# Binding beside a loop tryptophan in a DUF2442 protein

A tryptophan marks this site on a DUF2442 domain-containing protein from Bacteroidales. It sits in a loop just ahead of a short strand whose backbone is available for pairing, and a 77-residue minibinder is modelled against both. The structures and outcomes that follow are computed predictions, and none has been verified by measurement.

Target sequence: MALFLYITKTDYLGGLSVKLTFNDGVERTLDFSSFFKKNSHPQYNKYAAPALFKKFKIEGSNIVLGKNWDLMFPVEQLHTGVLL

Starting binder: GKPPLDRKEVIKYLMENLSREALAKVVIIGIDDDIVFLYIDGKSITLDLETWEVTSDNDSKFAKEIVSVLEEYIKLQ

This is the structural model for those sequences.
Amino acid sequence: MALFLYITKTDYLGGLSVKLTFNDGVERTLDFSSFFKKNSHPQYNKYAAPALFKKFKIEGSNIVLGKNWDLMFPVEQLHTGVLL
Amino acid sequence: GKPPLDRKEVIKYLMENLSREALAKVVIIGIDDDIVFLYIDGKSITLDLETWEVTSDNDSKFAKEIVSVLEEYIKLQ
Repeated sequence: MALFLYITKTDYLGGLSVKLTFNDGVERTLDFSSFFKKNSHPQYNKYAAPALFKKFKIEGSNIVLGKNWDLMFPVEQLHTGVLL
Repeated sequence: GKPPLDRKEVIKYLMENLSREALAKVVIIGIDDDIVFLYIDGKSITLDLETWEVTSDNDSKFAKEIVSVLEEYIKLQ
């Protein structure tokens, strides 16, 4: 299956905020604090700390936290501009 | 017994085989080395990487799609 949507630019804005630009020209500013306020688990709560959060990686245009992929946000969700 | 499933390979399969609509609504979470947890619309679907057991707490169309894709992956192993 071919991936049509992808990130062309990633800007870490500090805290838990990231600006993403996509191949269709859409720009999204995402504040991940809203996700961590709604969703709590001992396995990923540590990523609510900016020192760990800022180490996020882009894998296939998904945002991934932790080298074992403890937390992943698909590019399709990021493109909506709404985190669950 | 069967060997444990590899978390990253399961996640790659999900990314390649779920519909775009499902991917727009899901967060994928790895819990310990044993669990892939998919959170969608306040509901969860769990794959136990050691037992290969899939569980779901709802029957929404997205939950059914995710379960179906996970069961397809298991059959390929």

The binder's first helix lies against target W69 and M72, its first strand pairs with the backbone of target D70 and M72, and its second helix meets target P74 and E76. Each variant is made from, and compared with, the parent sequence, meaning the best design so far.

## 1. A24→F and V27→T

Binder A24, in the second helix, rests against target E76. Binder V27, in the first strand, lies against target F35, F73 and L84. Should A24→F and V27→T be adopted, the target is predicted to be held more weakly.

F24 reaches target T80 as well as E76, T27 keeps only F35, and binder I28 loses its packing on target M72. The ring may push the strand out of place, or the hydroxyl may sit poorly among nonpolar groups; this variant cannot separate the two. Neither swap is kept.

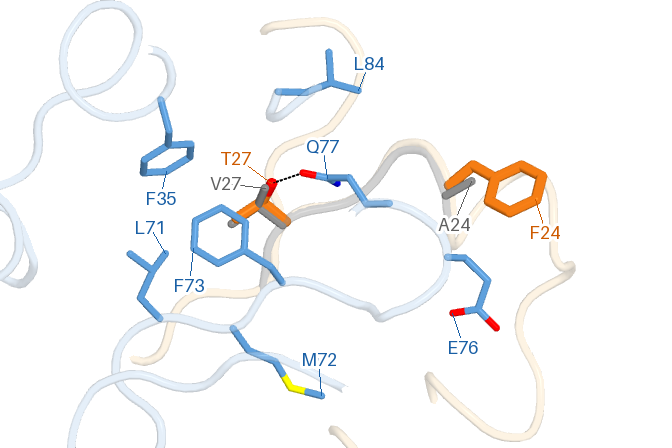
A24→F and V27→T near target F35, F73, E76 and L84, with old side chains gray, new ones orange and target residues blue. These views use one predicted model apiece and draw its polar contacts as dashes; a bond that most other predictions lack is treated as absent in the text.

## 2. R7→Q

Binder R7, in the first helix, forms a salt bridge with target D70 and a hydrogen bond to the backbone of N68. Carrying R7→Q, the binder is predicted to be impaired in binding relative to the parent sequence.

Q7 only grazes N68. Binder K12 also leaves target W69, and binder D32 loses a backbone hydrogen bond to target Q43. Shorter and uncharged, glutamine probably cannot replace arginine's hold on the loop, and R7 stays.

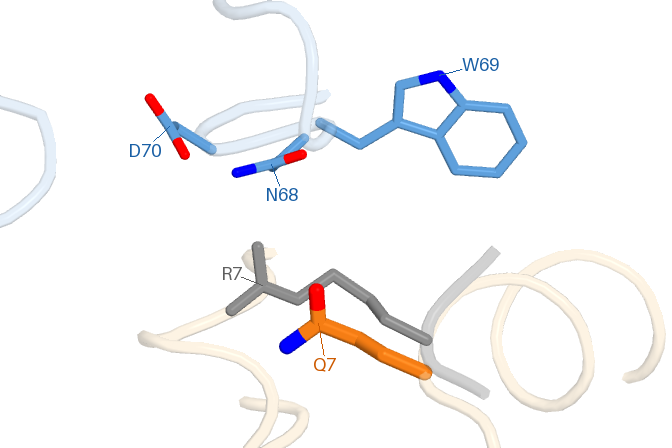
R7→Q beside target N68, W69 and D70.

## 3. L23→W

Binder L23, in the second helix, nestles against target P74 and E76. The L23→W variant is thought to leave this binder far less able to bind the target.

No reliable bound arrangement emerges, so there are no new contacts to read. The indole is plausibly too large for the space leucine fills, and the swap is dropped.

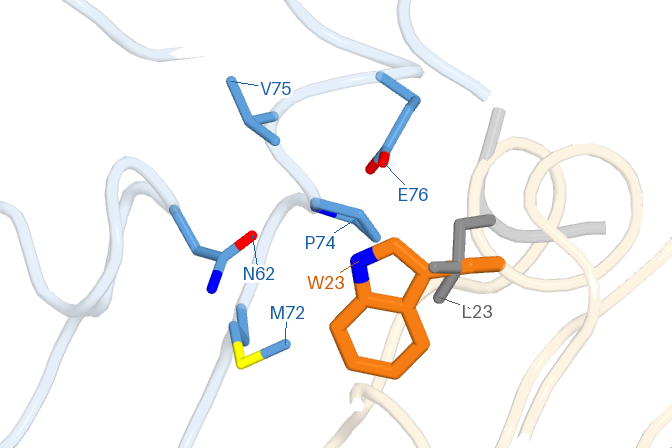
L23→W with target M72, P74, V75 and E76.

## 4. K8→L and I28→N

Binder K8, in the first helix, hydrogen-bonds to the backbone of target K67 and lies along N68 and W69. Binder I28, in the first strand, meets target M72 through both backbone pairing and side-chain packing. Should K8→L and I28→N be adopted, the expected hold on the target is much weaker.

The binder cannot be placed with confidence. Leucine lacks lysine's hydrogen-bonding tip, while asparagine puts a polar amide beside a methionine and is less suited to strands. Either could be responsible, and both are discarded.

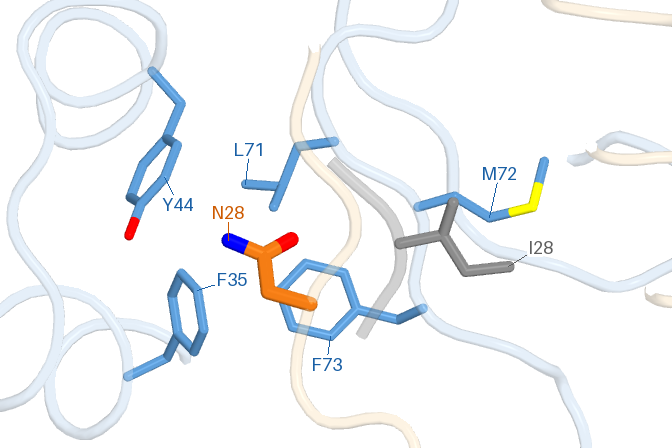
I28→N near target L71, M72 and F73, with the variant laid onto the earlier design's pose.

## 5. R7→N and G30→P

Binder R7 links to target N68 and D70, and binder G30, in the first strand, pairs its backbone with that of D70. Carrying R7→N and G30→P, the binder is modelled as severely impaired in binding.

The complex has no dependable predicted geometry. Asparagine cannot form the salt bridge, and proline has no backbone NH to offer a neighbouring strand. Both links to D70 may therefore fail, though the blame cannot be divided. The parent sequence stands.

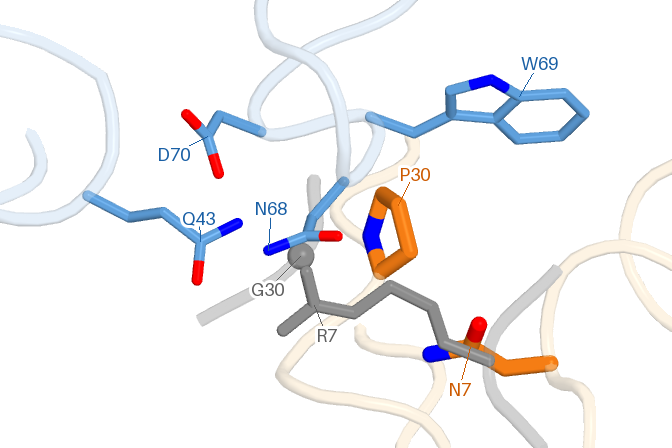
R7→N and G30→P around target N68, W69 and D70.

## 6. M15→L and G30→A

Binder M15, in the first helix, covers target M72 and P74, while binder G30 makes its backbone bond to target D70. The M15→L, G30→A variant is thought to leave this binder better able to bind the target.

L15 retains both contacts and adds target N62, and A30 preserves the backbone bond. Leucine has fewer rotatable bonds than methionine, and alanine restricts the backbone more than glycine, so either may lower the cost of settling into place. Both swaps enter the parent sequence, with the credit unassigned.

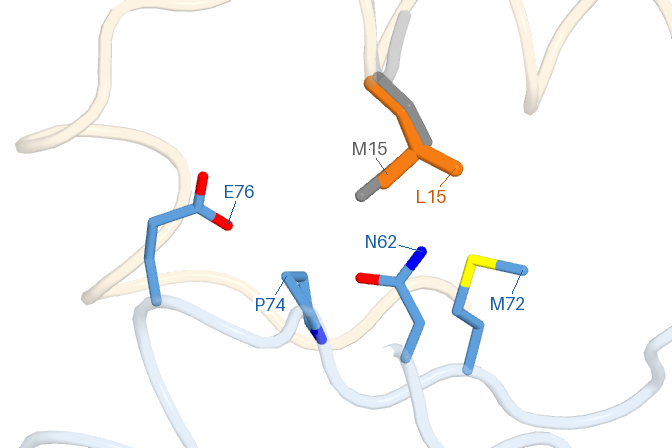
M15→L beside target N62, M72 and P74.

## 7. R20→Q

In the new parent sequence, binder R20 in the second helix touches target E76 and hydrogen-bonds to the backbone of target L3. Should R20→Q be adopted, the target is predicted to be held about equally tightly.

Q20 stays against E76 but gives up the bond to L3, which suggests that this bond and the positive charge contribute little here. With no clear gain, R20 remains.

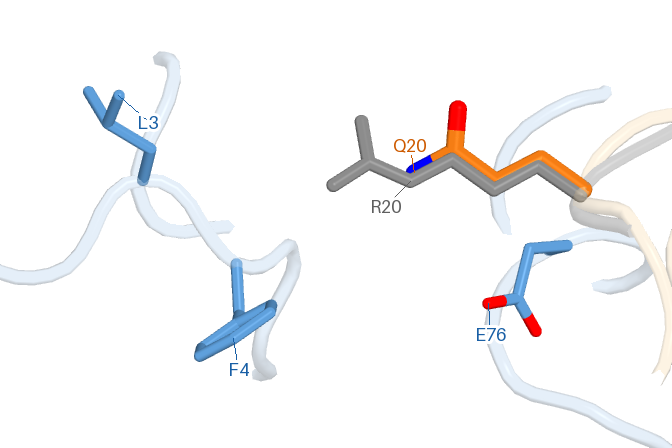
R20→Q near target L3, F4 and E76.

## 8. R7→L

Binder R7 now packs along target N68, besides bonding to its backbone and pairing with the charge of D70. Carrying R7→L, the binder is expected to be greatly impaired in binding compared with its parent.

L7 scarcely reaches N68, and binder K8 loses its packing there too. A new backbone hydrogen bond from binder A30 to target Q43 does not compensate. A hydrocarbon side chain can satisfy neither a carboxylate nor a backbone carbonyl, which probably explains the loss. Arginine is retained.

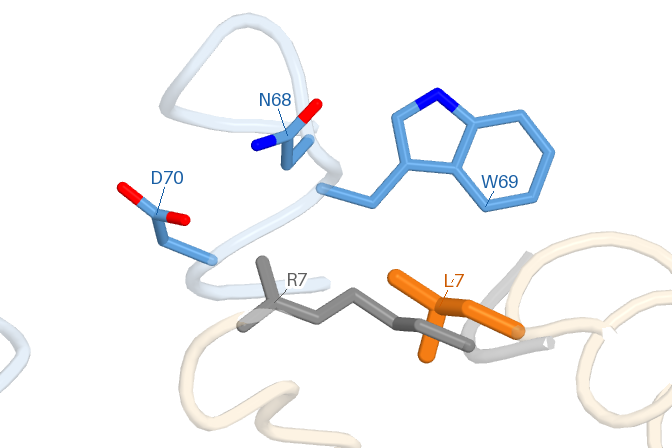
R7→L next to target N68, W69 and D70.

## 9. R7→G and A24→N

Binder R7 engages target N68 and D70 at one side of the site, and binder A24 touches target E76 at the other. The R7→G, A24→N variant is thought to leave this binder less able to bind the target.

G7 makes no lasting contact, and N24 merely brushes target E76, Q77, T80 and L84. The strand's contacts shift: binder I31 and D32 gain links to target Q43, while binder V27 leaves target F73 and binder I29 leaves target Y44 and L71. Losing arginine fits the earlier results, but the share due to N24 is unknown. Neither swap is carried forward.

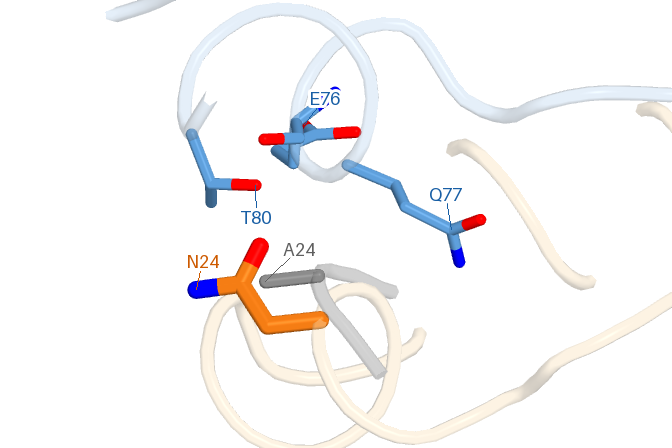
A24→N beside target E76, Q77 and T80.

## 10. K8→M and L23→Y

Binder K8 bonds to the backbone of target K67 and lies across N68 and W69; binder L23 sits on target P74 and E76. Should K8→M and L23→Y be adopted, the target is predicted to be held far more weakly.

The prediction settles on no trustworthy binding mode. Tyrosine may crowd position 23, as tryptophan seems to, and that could be enough. The cost of losing the lysine amine remains unresolved, and both swaps are set aside.

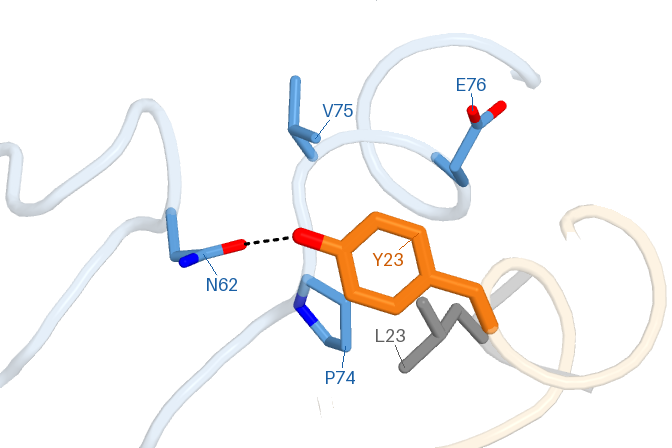
L23→Y with target P74, V75 and E76.

## 11. V27→T

In the present parent sequence, binder V27 lies against target F35 and F73. Carrying V27→T alone, the binder is predicted to be greatly improved in binding.

T27 keeps both aromatic contacts and adds a hydrogen bond to target Q77. Threonine has nearly the shape of valine, so it probably preserves the fit while offering a hydroxyl to a polar neighbour. In variant 1 the same swap makes no such bond, but there it comes with F24 and without L15 and A30: its value appears to depend on its surroundings. T27 joins the parent sequence.

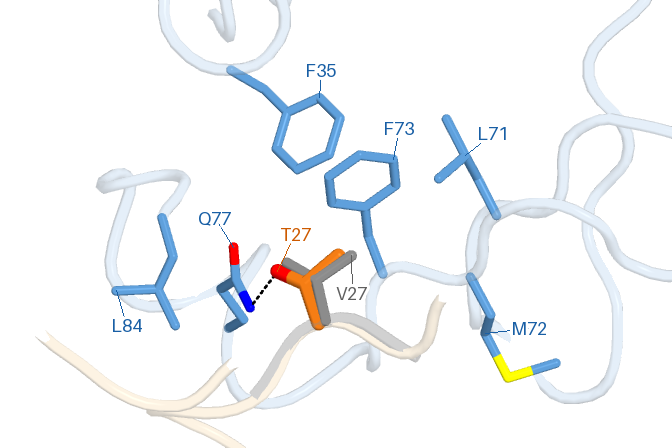
V27→T among target F35, F73 and Q77.

## 12. I11→F

Binder I11, in the first helix, packs against target W69 and M72. The I11→F variant is thought to leave this binder much less able to bind the target.

F11 touches the same residues, so the contacts alone do not explain the drop. A rigid ring may fit this space less well than a compact branched chain, even with a tryptophan nearby. I11 stays.

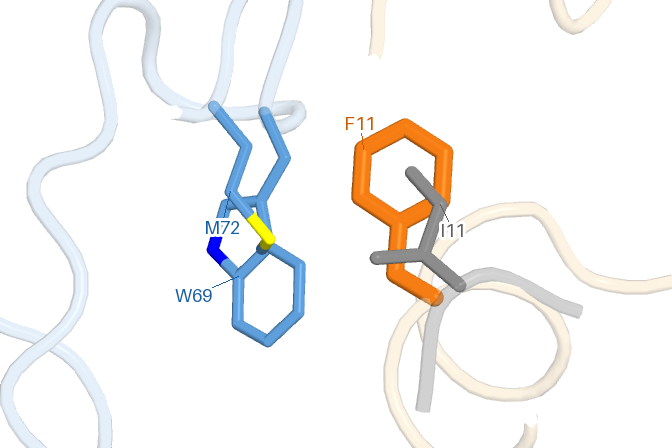
I11→F against target W69 and M72.

## 13. K2→L

Binder K2 lies in the N-terminal loop and has no persistent contact with the target. Should K2→L be adopted, the computed hold on the target is tighter.

L2 also stays clear of the target, and the only contact change is that binder L15 leaves target N62. The interface offers no explanation, although an indirect effect on the binder's own structure is possible. L2 is carried forward.

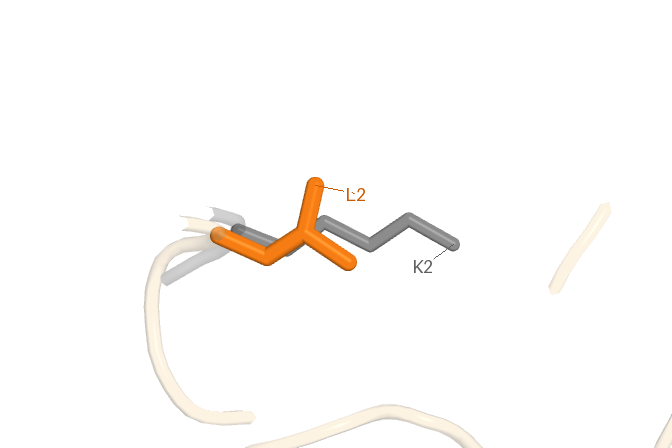
K2→L, with no target residue close enough to be drawn.

## 14. A24→M

Binder A24 sets its methyl group against target E76. Carrying A24→M, the binder is modelled as heavily impaired in binding relative to the parent sequence.

M24 extends to target T80 and binder L15 regains target N62, but binder R20 leaves E76 and binder T27 loses its hydrogen bond to target Q77. The longer side chain may wedge the helices apart at that bond's expense, a reading consistent with the poorer variants containing F24 or N24. Alanine is kept.

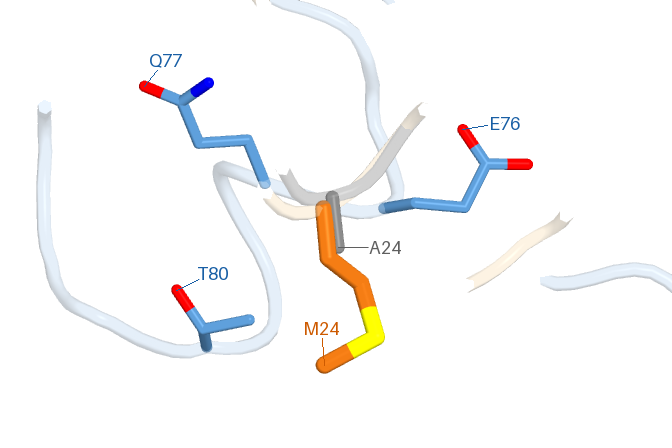
A24→M facing target E76, Q77 and T80.

## 15. L15→F

Binder L15 now rests on target M72. The L15→F variant is thought to leave this binder far less able to bind the target.

F15 reaches target N62 and P74 in addition to M72, so a wider footprint need not mean a better fit. The contacts do not reveal the fault, though the ring may be awkward to accommodate where methionine and leucine both fit. The parent sequence keeps L15.

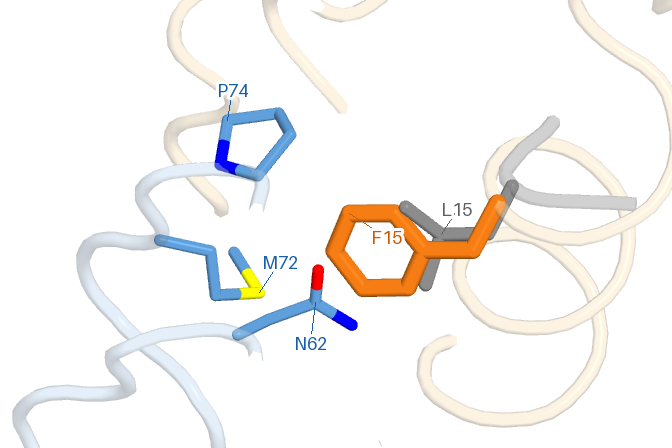
L15→F over target N62, M72 and P74.

## 16. L23→F

Binder L23 still contacts target P74 and E76. Should L23→F be adopted, the target is expected to be held much more weakly.

No convincing bound structure results, just as with tryptophan and with the tyrosine-containing variant. Phenylalanine has no polar group, so ring size and shape are the likelier common problem. The swap is rejected.

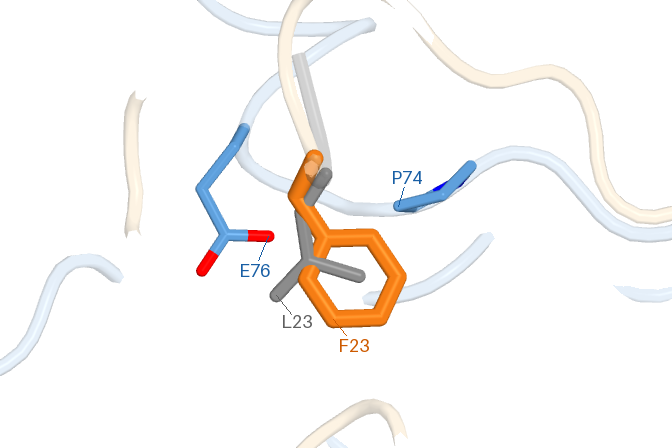
L23→F beside target P74 and E76.

## 17. K12→L

Binder K12, in the first helix, lies against target W69. Carrying K12→L, the binder is predicted to be impaired in binding relative to its parent.

L12 still touches W69, so no lost contact accounts for the result. Lysine may suit the indole better by laying a flexible chain along it and bringing a positive charge near the ring. K12 remains.

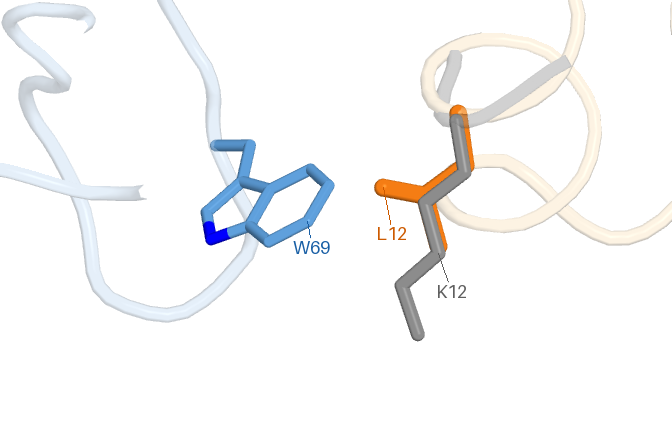
K12→L against target W69.

## The resulting design

The best design overall is variant 13, which carries K2→L, M15→L, V27→T and G30→A. It is predicted to bind far better than the starting binder, and its interface is modelled with confidence.

Final binder: GLPPLDRKEVIKYLLENLSREALAKVTIIAIDDDIVFLYIDGKSITLDLETWEVTSDNDSKFAKEIVSVLEEYIKLQ

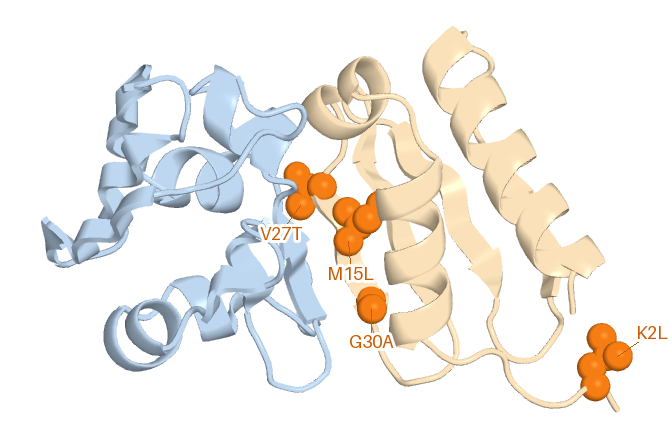
The whole final complex, with the target pale blue, the binder pale orange and the side chains that differ from the start shown as orange spheres.

## What this target wants from a binder

At the tryptophan loop, the predictions favor long, positively charged side chains. Binder R7 serves target D70 and the N68 backbone, and every variant lacking it fares worse. Binder K12 is preferred over leucine beside target W69. Binder K8 bonds to the target's K67 backbone, though it is never swapped alone.

Across target W69, M72 and P74, they favor medium-sized aliphatic residues: binder I11, L15 and L23. Aromatic rings are best avoided at all three positions. Binder position 24, facing target E76, appears to need a side chain as small as alanine, whereas position 20 tolerates glutamine.

Along the strand, the favored design keeps the backbones of binder I28 and A30 paired with target M72 and D70, which argues against proline there. Binder T27 packs on target F35 and F73 while hydrogen-bonding to Q77, and bulk at position 24 seems to jeopardize that bond. Leucine at binder position 2 is favored for reasons the contacts leave open. Overall, the predictions favor close fit and well-placed polar partners over extra hydrophobic bulk.